The target was an orphan protein from Shewanella.

Target sequence: MRFQVQFTLAIRSFDRKRAAFLSKKLTLPFVPFVGLQLVEPSGNSEPVISVAWSDETQTFHCHIDAIQAQMPQGCELDLDYLIESARENGWEGAAKIYDLAA

Starting minibinder sequence: GKSTKELMIEFLKKLKKRAEGLNLDDVKHTLSEVEQVDEDDEEKIEILIDHAMAAYVKVMEELEEEDEEGEEILELLNAVLKENGLSFSESN

Modelled complex:
Amino acid sequence: MRFQVQFTLAIRSFDRKRAAFLSKKLTLPFVPFVGLQLVEPSGNSEPVISVAWSDETQTFHCHIDAIQAQMPQGCELDLDYLIESARENGWEGAAKIYDLAA
Amino acid sequence: GKSTKELMIEFLKKLKKRAEGLNLDDVKHTLSEVEQVDEDDEEKIEILIDHAMAAYVKVMEELEEEDEEGEEILELLNAVLKENGLSFSESN
Repeated sequence: MRFQVQFTLAIRSFDRKRAAFLSKKLTLPFVPFVGLQLVEPSGNSEPVISVAWSDETQTFHCHIDAIQAQMPQGCELDLDYLIESARENGWEGAAKIYDLAA
Repeated sequence: GKSTKELMIEFLKKLKKRAEGLNLDDVKHTLSEVEQVDEDDEEKIEILIDHAMAAYVKVMEELEEEDEEGEEILELLNAVLKENGLSFSESN
């Protein structure tokens, strides 16, 4: 049995002032659940924190816990690095980076 | 005044109506999450704000047009963000 699943991910910069948003579609042999992690080439994803079923699209929608950049801009594991890593793992989006200035 | 939860619900309902005819799954999912959240759960509220922004971005990128209704929706999103010390704009 095959299930269509869409995951949504937010990534925040180290200072939390910038954000990018990505999604990924998978077909899974099981129903996704809260706590599920994806094993990806760059490491495990953050866990799924909510799951919804859409009858209209016959798709499970999952929100993954947000990723916080661990280093300042221009260092390893900054926002740009995390976006590129996500794209290498098959995530789509982050066409724009958004300012969240306080 | 309205709580962050109430503002997010108002925002997401308006976004849902504007997105009619598009894939609404992210908007509906986020709205359901916000409707169920305990408004005193500050950590969950912060996460849901990120989900609300993701839904907004997805809908607006698919629409590719500016109109009066889109401006109203952005004002509601900024009301949510302002309650939490933020404002929303594109980076250059």

All structures and binding outcomes here are predictions, with no experimental measurement behind them.

## Round 1

D50Q replaced an aspartate in binder helix 3 that packed against target Ala10 and formed a salt bridge with target Arg12. Predicted binding was reduced, and the variant could not be placed reliably. Glutamine is uncharged, so losing the attraction to the arginine was a likely cause.

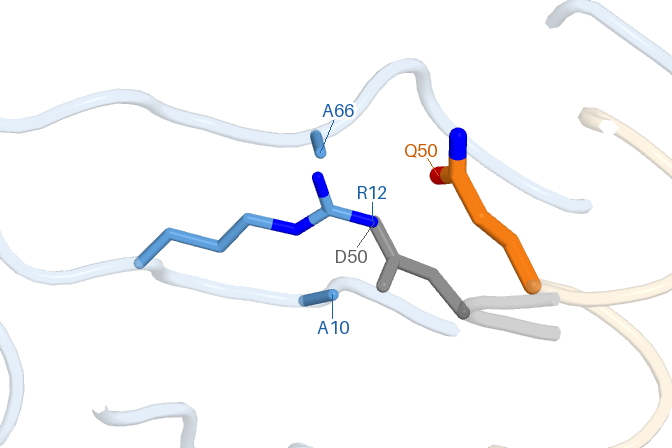
D50Q near target Ala10 and Arg12, with the old side chain gray, the new one orange and target residues blue, as in all close-ups. These views use one predicted model apiece and draw its polar contacts as dashes; some don't hold up in repeat predictions, and the text doesn't count them.

## Round 2

A54P and E90D were made together. Binder Ala54, in helix 3, rested on target Phe21, while Glu90, in the binder's C-terminal loop, contacted target Tyr98 and paired with target Lys96. The modelled interface deteriorated, leaving the binding mode uncertain. Proline may have distorted the helix, or the shorter aspartate may have missed the lysine.

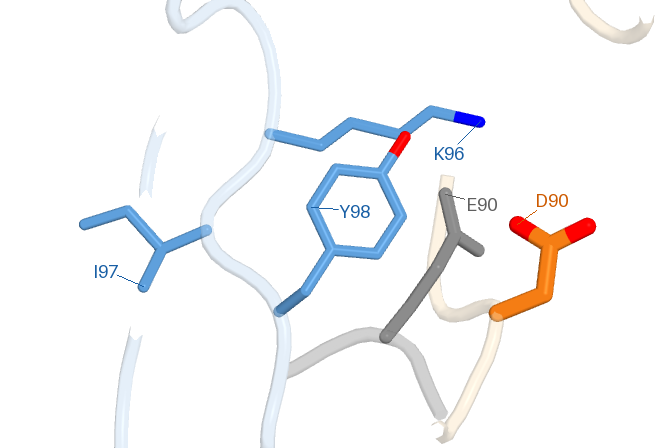
E90D near target Lys96 and Tyr98, with the variant superposed on the earlier design's pose.

## Round 3

E33K and A54M changed binder Glu33, a helix 2 residue hydrogen-bonded to target Ser50 and His63, and the alanine facing target Phe21. The pair reduced predicted binding. No dependable arrangement emerged; lysine cannot accept hydrogen bonds as glutamate does, and methionine may have been too large.

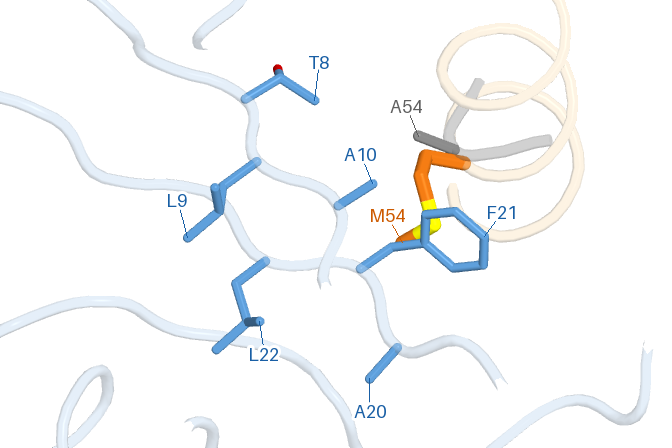
A54M near target Thr8, Ala10 and Phe21, with the variant superposed on the earlier design's pose.

## Round 4

D50G removed the binder side chain paired with target Arg12, and E61W replaced a helix 3 glutamate that only grazed target Ala95 and Tyr98. Predicted binding fell, and the complex was poorly defined. As in round 1, the acid at position 50 was gone, although glycine's flexibility or tryptophan's bulk could also have mattered.

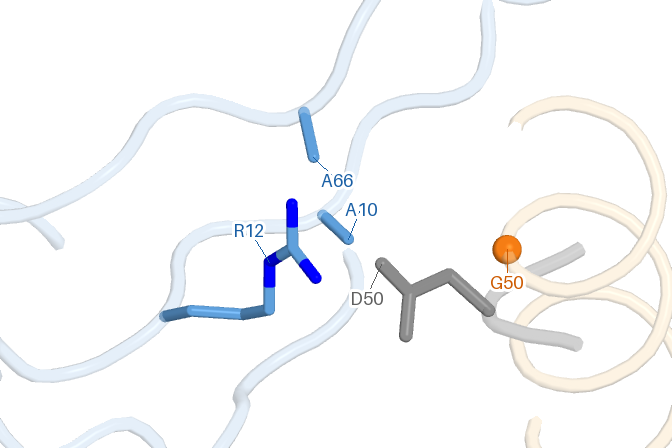
D50G near target Ala10 and Arg12.

## Round 5

A54K altered the binder's contact with target Phe21, and S91L replaced a loop serine hydrogen-bonded to target Asp99 and the backbone of target Ile97. The modelled interface deteriorated, with no trustworthy placement. A long, charged lysine probably suited the aromatic surface poorly, and leucine lacks serine's hydroxyl.

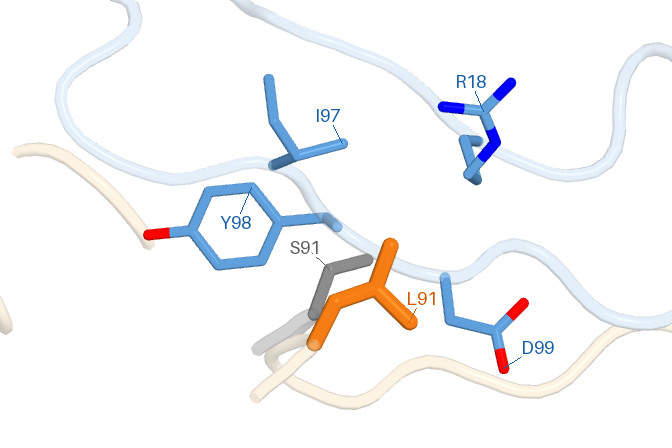
S91L near target Ile97 and Asp99.

## Round 6

E20D shortened a binder loop residue with no persistent target contact, while D26E lengthened a helix 2 aspartate hydrogen-bonded to target Gln6 and His61. Predicted binding was reduced and the orientation became uncertain. Both substitutions preserved charge, so side-chain reach at position 26 may have mattered, though it was not tested alone.

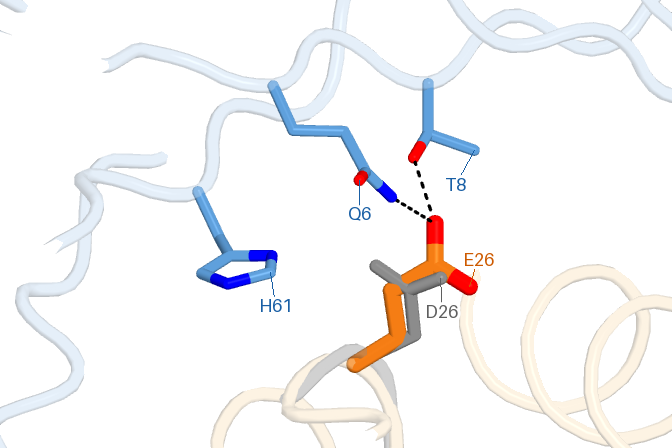
D26E near target Gln6 and His61.

## Round 7

L22N was combined with K58Y. Binder Leu22, in helix 2, had no regular target partner, and Lys58, in helix 3, only brushed target Gln6. The modelled interface improved greatly, and this variant became the current lead.

Binder Asn22 packed against target His61. Binder Tyr58 lay against target Thr8 and Phe21 and hydrogen-bonded to the backbone of target Leu22, while binder Asp26 switched its hydrogen bond from target His61 to His63. The ring plausibly covered strand surface that lysine had left unused, but either substitution could have contributed.

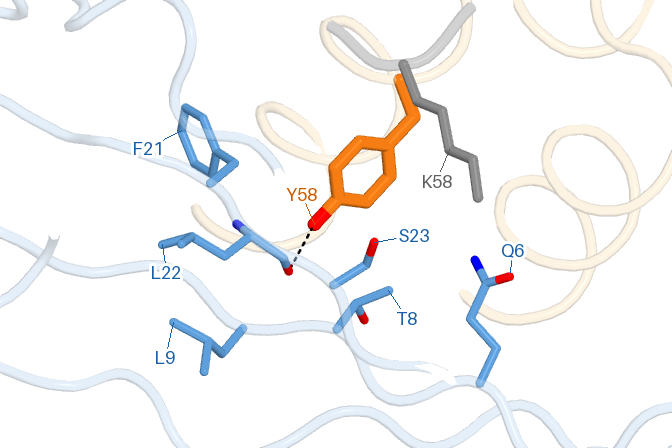
K58Y near target Thr8, Phe21 and Leu22.

## Round 8

T30V and A54P replaced a binder helix 2 threonine in marginal contact with target His63 and the alanine against target Phe21. Relative to the new lead, predicted binding was sharply reduced. The complex was unresolved, as with the earlier proline, consistent with disruption of helix 3, although valine's effect was not separated.

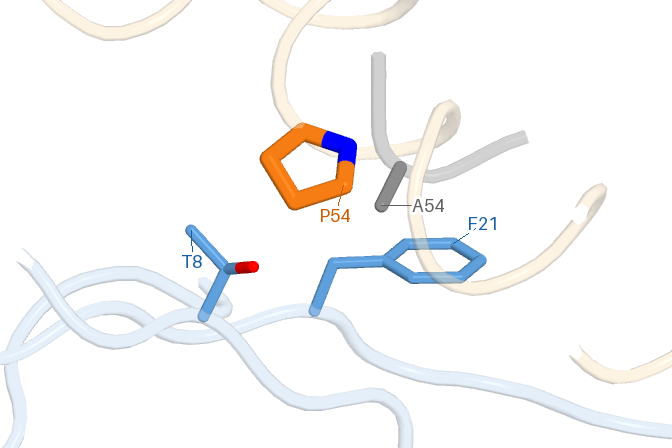
A54P near target Thr8 and Phe21, with the variant superposed on the earlier design's pose.

## Round 9

E46A alone removed a binder helix 3 glutamate that formed a salt bridge with Arg16 in a target loop. The modelled interface deteriorated markedly. The alanine found no lasting partner, and binder Asp50 lost its packing against target Ala10. The charge pair probably anchored this part of the helix, and a new hydrogen bond from binder Ser91 to target Asp99 did not compensate.

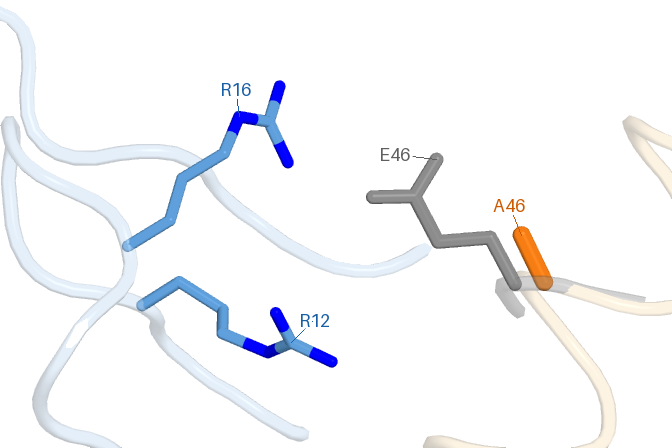
E46A near target Arg12 and Arg16.

## Round 10

Y58F removed the hydroxyl from the binder ring contacting target Thr8, Phe21 and Leu22. S89K changed a binder loop serine that shared a backbone hydrogen bond with target Asp99. Predicted binding was improved, and both substitutions entered the current lead.

Binder Phe58 kept the ring's contacts and packed against target Leu22 instead of hydrogen-bonding to it, suggesting that the hydroxyl was dispensable. Binder Lys89 retained the backbone bond and also lay against target Asp99, whose charge it may have complemented.

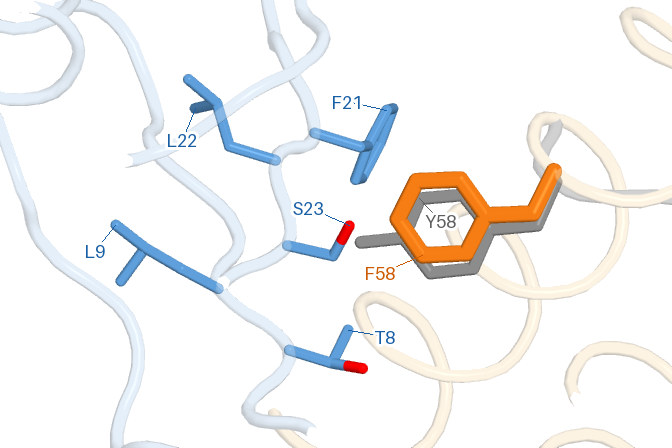
Y58F near target Thr8, Phe21 and Leu22.

## Round 11

A54Y and E90L changed the binder alanine facing target Phe21 and the glutamate contacting target Lys96 and Tyr98. A large reduction in predicted binding followed, without a credible pose. Tyrosine may have crowded the helix away from the target, while leucine could not form the salt bridge.

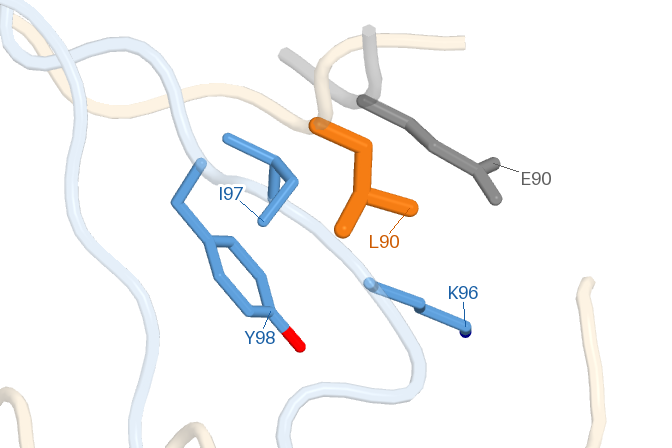
E90L near target Lys96 and Tyr98.

## Round 12

M53W and S91L replaced binder Met53, which packed from helix 3 against target Phe21 and Leu100, and the loop serine bonded to target Ile97. The modelled interface deteriorated. Binder Trp53 additionally reached target Ala19 and Tyr98, but Leu91 disengaged, and the loop lost backbone bonds to target Ile97, Asp99 and Leu100. Loosening of the loop, by either substitution, probably outweighed the extra packing.

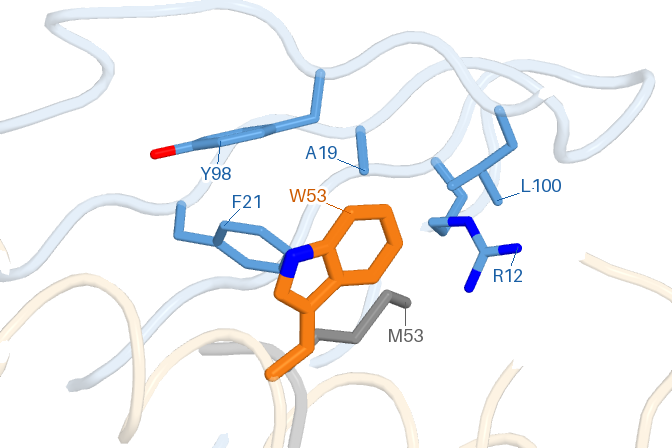
M53W near target Ala19, Phe21, Tyr98 and Leu100.

## Round 13

V57A and F58V shrank adjacent residues of binder helix 3: Val57 touched target Phe21 and Tyr98, and Phe58 touched target Thr8, Phe21 and Leu22. Predicted binding was greatly reduced. Binder Ala57 kept its partners, whereas Val58 lost contact, and binder His29 no longer packed against target Ser50, Val51 or His63. Removal of the ring seemed the likelier cause, though it was not isolated.

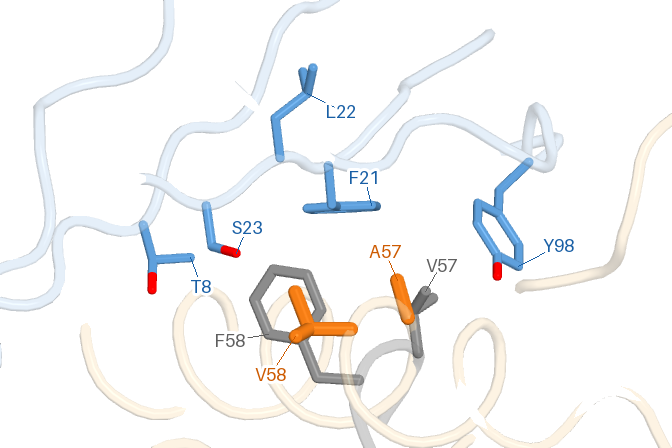
V57A and F58V near target Thr8, Phe21, Leu22 and Tyr98.

## Round 14

M53F was paired with K89H, changing the binder methionine against target Phe21 and Leu100 and the lysine against target Asp99. Together they reduced predicted binding. Binder Phe53 added contact with target Tyr98, but His89 made only glancing contacts, and binder Glu90 and Ser91 lost interactions along target Lys96 to Tyr98. As in round 12, a ring at position 53 may have displaced the loop, but the accompanying loop substitution could equally have done so.

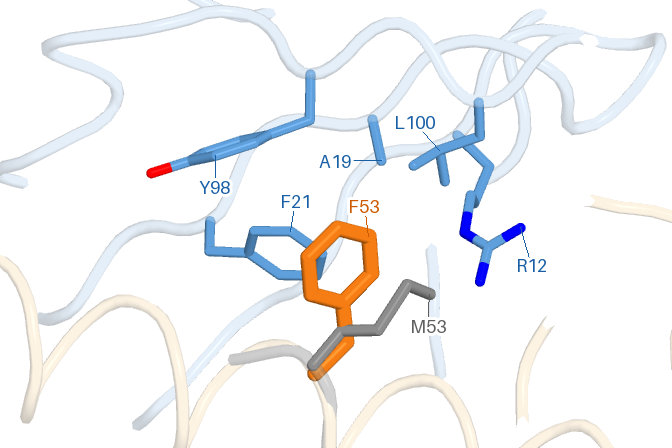
M53F near target Phe21, Tyr98 and Leu100.

## Round 15

H29I and V57L replaced binder His29, in helix 2, and the valine against target Phe21 and Tyr98. The histidine had hydrogen-bonded to target Ser50 and packed against target Ser50, Val51, Ala52 and His63. The modelled interface deteriorated substantially.

Binder Leu57 preserved the valine's contacts, but Ile29 touched only target Ala52 and His61, and binder Asp26 and Glu33 lost their hydrogen bonds to target His63. The flat, polar imidazole probably helped organize this network in a way isoleucine could not.

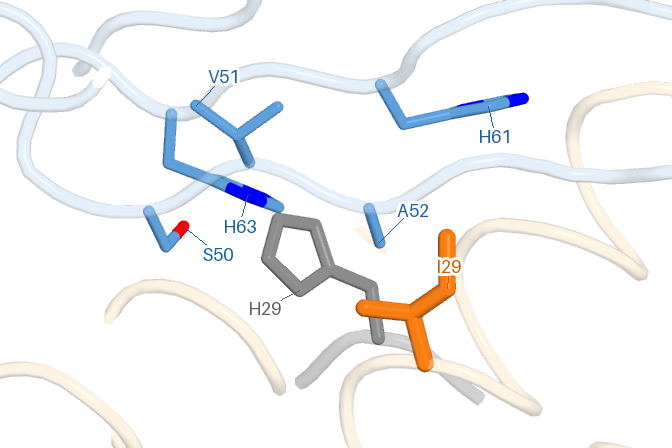
H29I near target Ser50, Ala52, His61 and His63.

## Round 16

H29G and V57Y revisited the binder histidine beside target Ser50 and the valine between target Phe21 and Tyr98. Predicted binding dropped steeply, and no reliable complex was obtained. Glycine offered none of histidine's interactions and may have destabilized helix 2, while tyrosine may have crowded the target's rings.

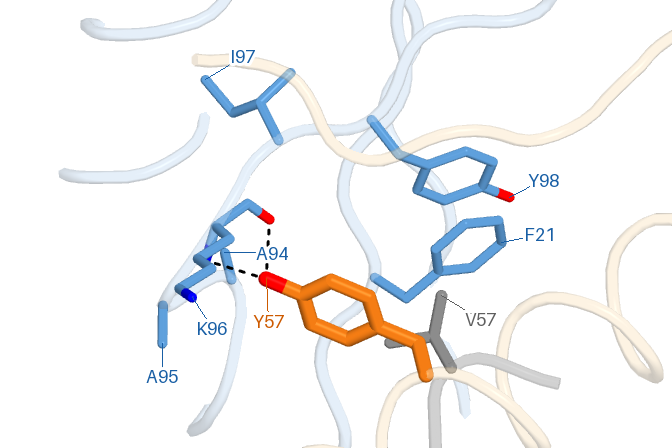
V57Y near target Phe21 and Tyr98.

## Round 17

M53I alone changed the binder methionine packed against target Phe21 and Leu100. The modelled interface improved, making this variant the current lead. Isoleucine kept the same partners; elsewhere, binder Lys89 gained a hydrogen bond to the backbone of target Ala101, and binder Phe88 lost contact with target Leu100. These contacts did not clearly explain the gain, though a compact side chain may have fitted better beside the loop.

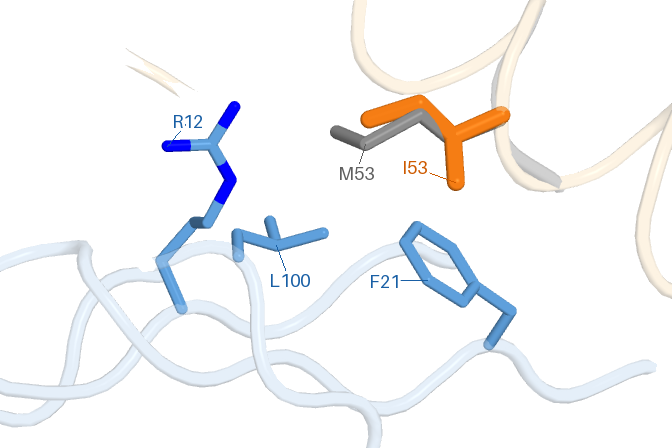
M53I near target Phe21 and Leu100.

## Round 18

E43R reversed the charge of a binder helix 3 residue with no stable target contact. S87Q replaced a binder loop serine bonded to the backbones of target Leu100 and Ala101. Predicted binding was improved, and both substitutions were kept.

Binder Arg43 formed a salt bridge with target Asp65, and Gln87 retained the backbone bond to target Leu100. Binder Lys89 exchanged its backbone bond to target Asp99 for a salt bridge, and binder Asn92 engaged target Lys96 and Tyr98. Better charge complementarity was a plausible reason, though neither substitution was tested separately.

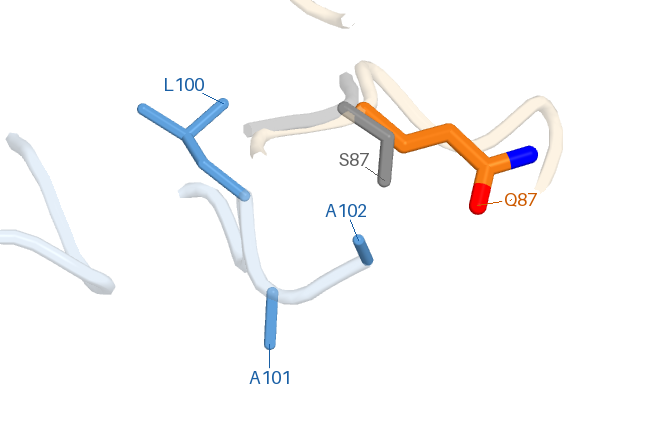
S87Q near target Leu100 and Ala101.

## Design preferences

The round 18 variant was the best overall, with a confidently modelled interface and predicted binding greatly improved over the start. It carried L22N, E43R, M53I, K58F, S87Q and S89K.

Final sequence: GKSTKELMIEFLKKLKKRAEGNNLDDVKHTLSEVEQVDEDDERKIEILIDHAIAAYVFVMEELEEEDEEGEEILELLNAVLKENGLQFKESN

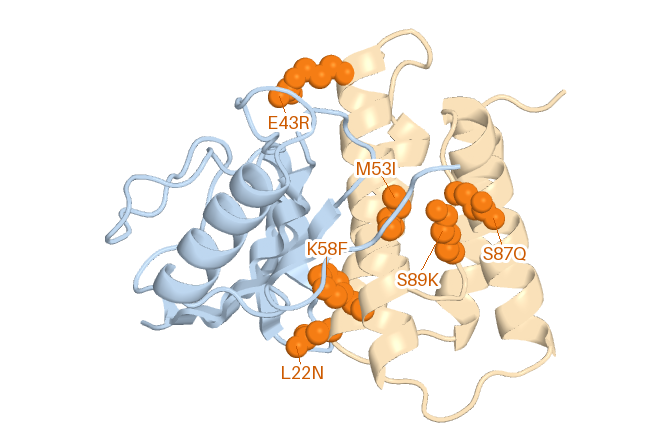
The whole final complex, with the target pale blue, the binder pale orange and side chains that differ from the start shown as orange spheres.

The predictions favor a polar face on binder helix 2, with Asp25, Asp26, His29 and Glu33 meeting target Ser50, Ser54, His61 and His63. On helix 3 they favor acids at positions 46 and 50, opposite target Arg16 and Arg12, the best-isolated evidence for charge pairing. Basic residues at binder positions 43 and 89 appear to suit target Asp65 and Asp99.

Around target Phe21 and Tyr98, they favor isoleucine at binder position 53, alanine at 54, valine at 57 and an aromatic ring at 58. The binder's C-terminal loop should keep its hydrogen bonds along target Lys96 to Ala101.

They argue most directly against neutralizing binder Glu46 or Asp50. On the evidence of paired substitutions, they also disfavor replacing binder His29, shrinking position 58, placing rings at 53, or putting proline or larger side chains at 54.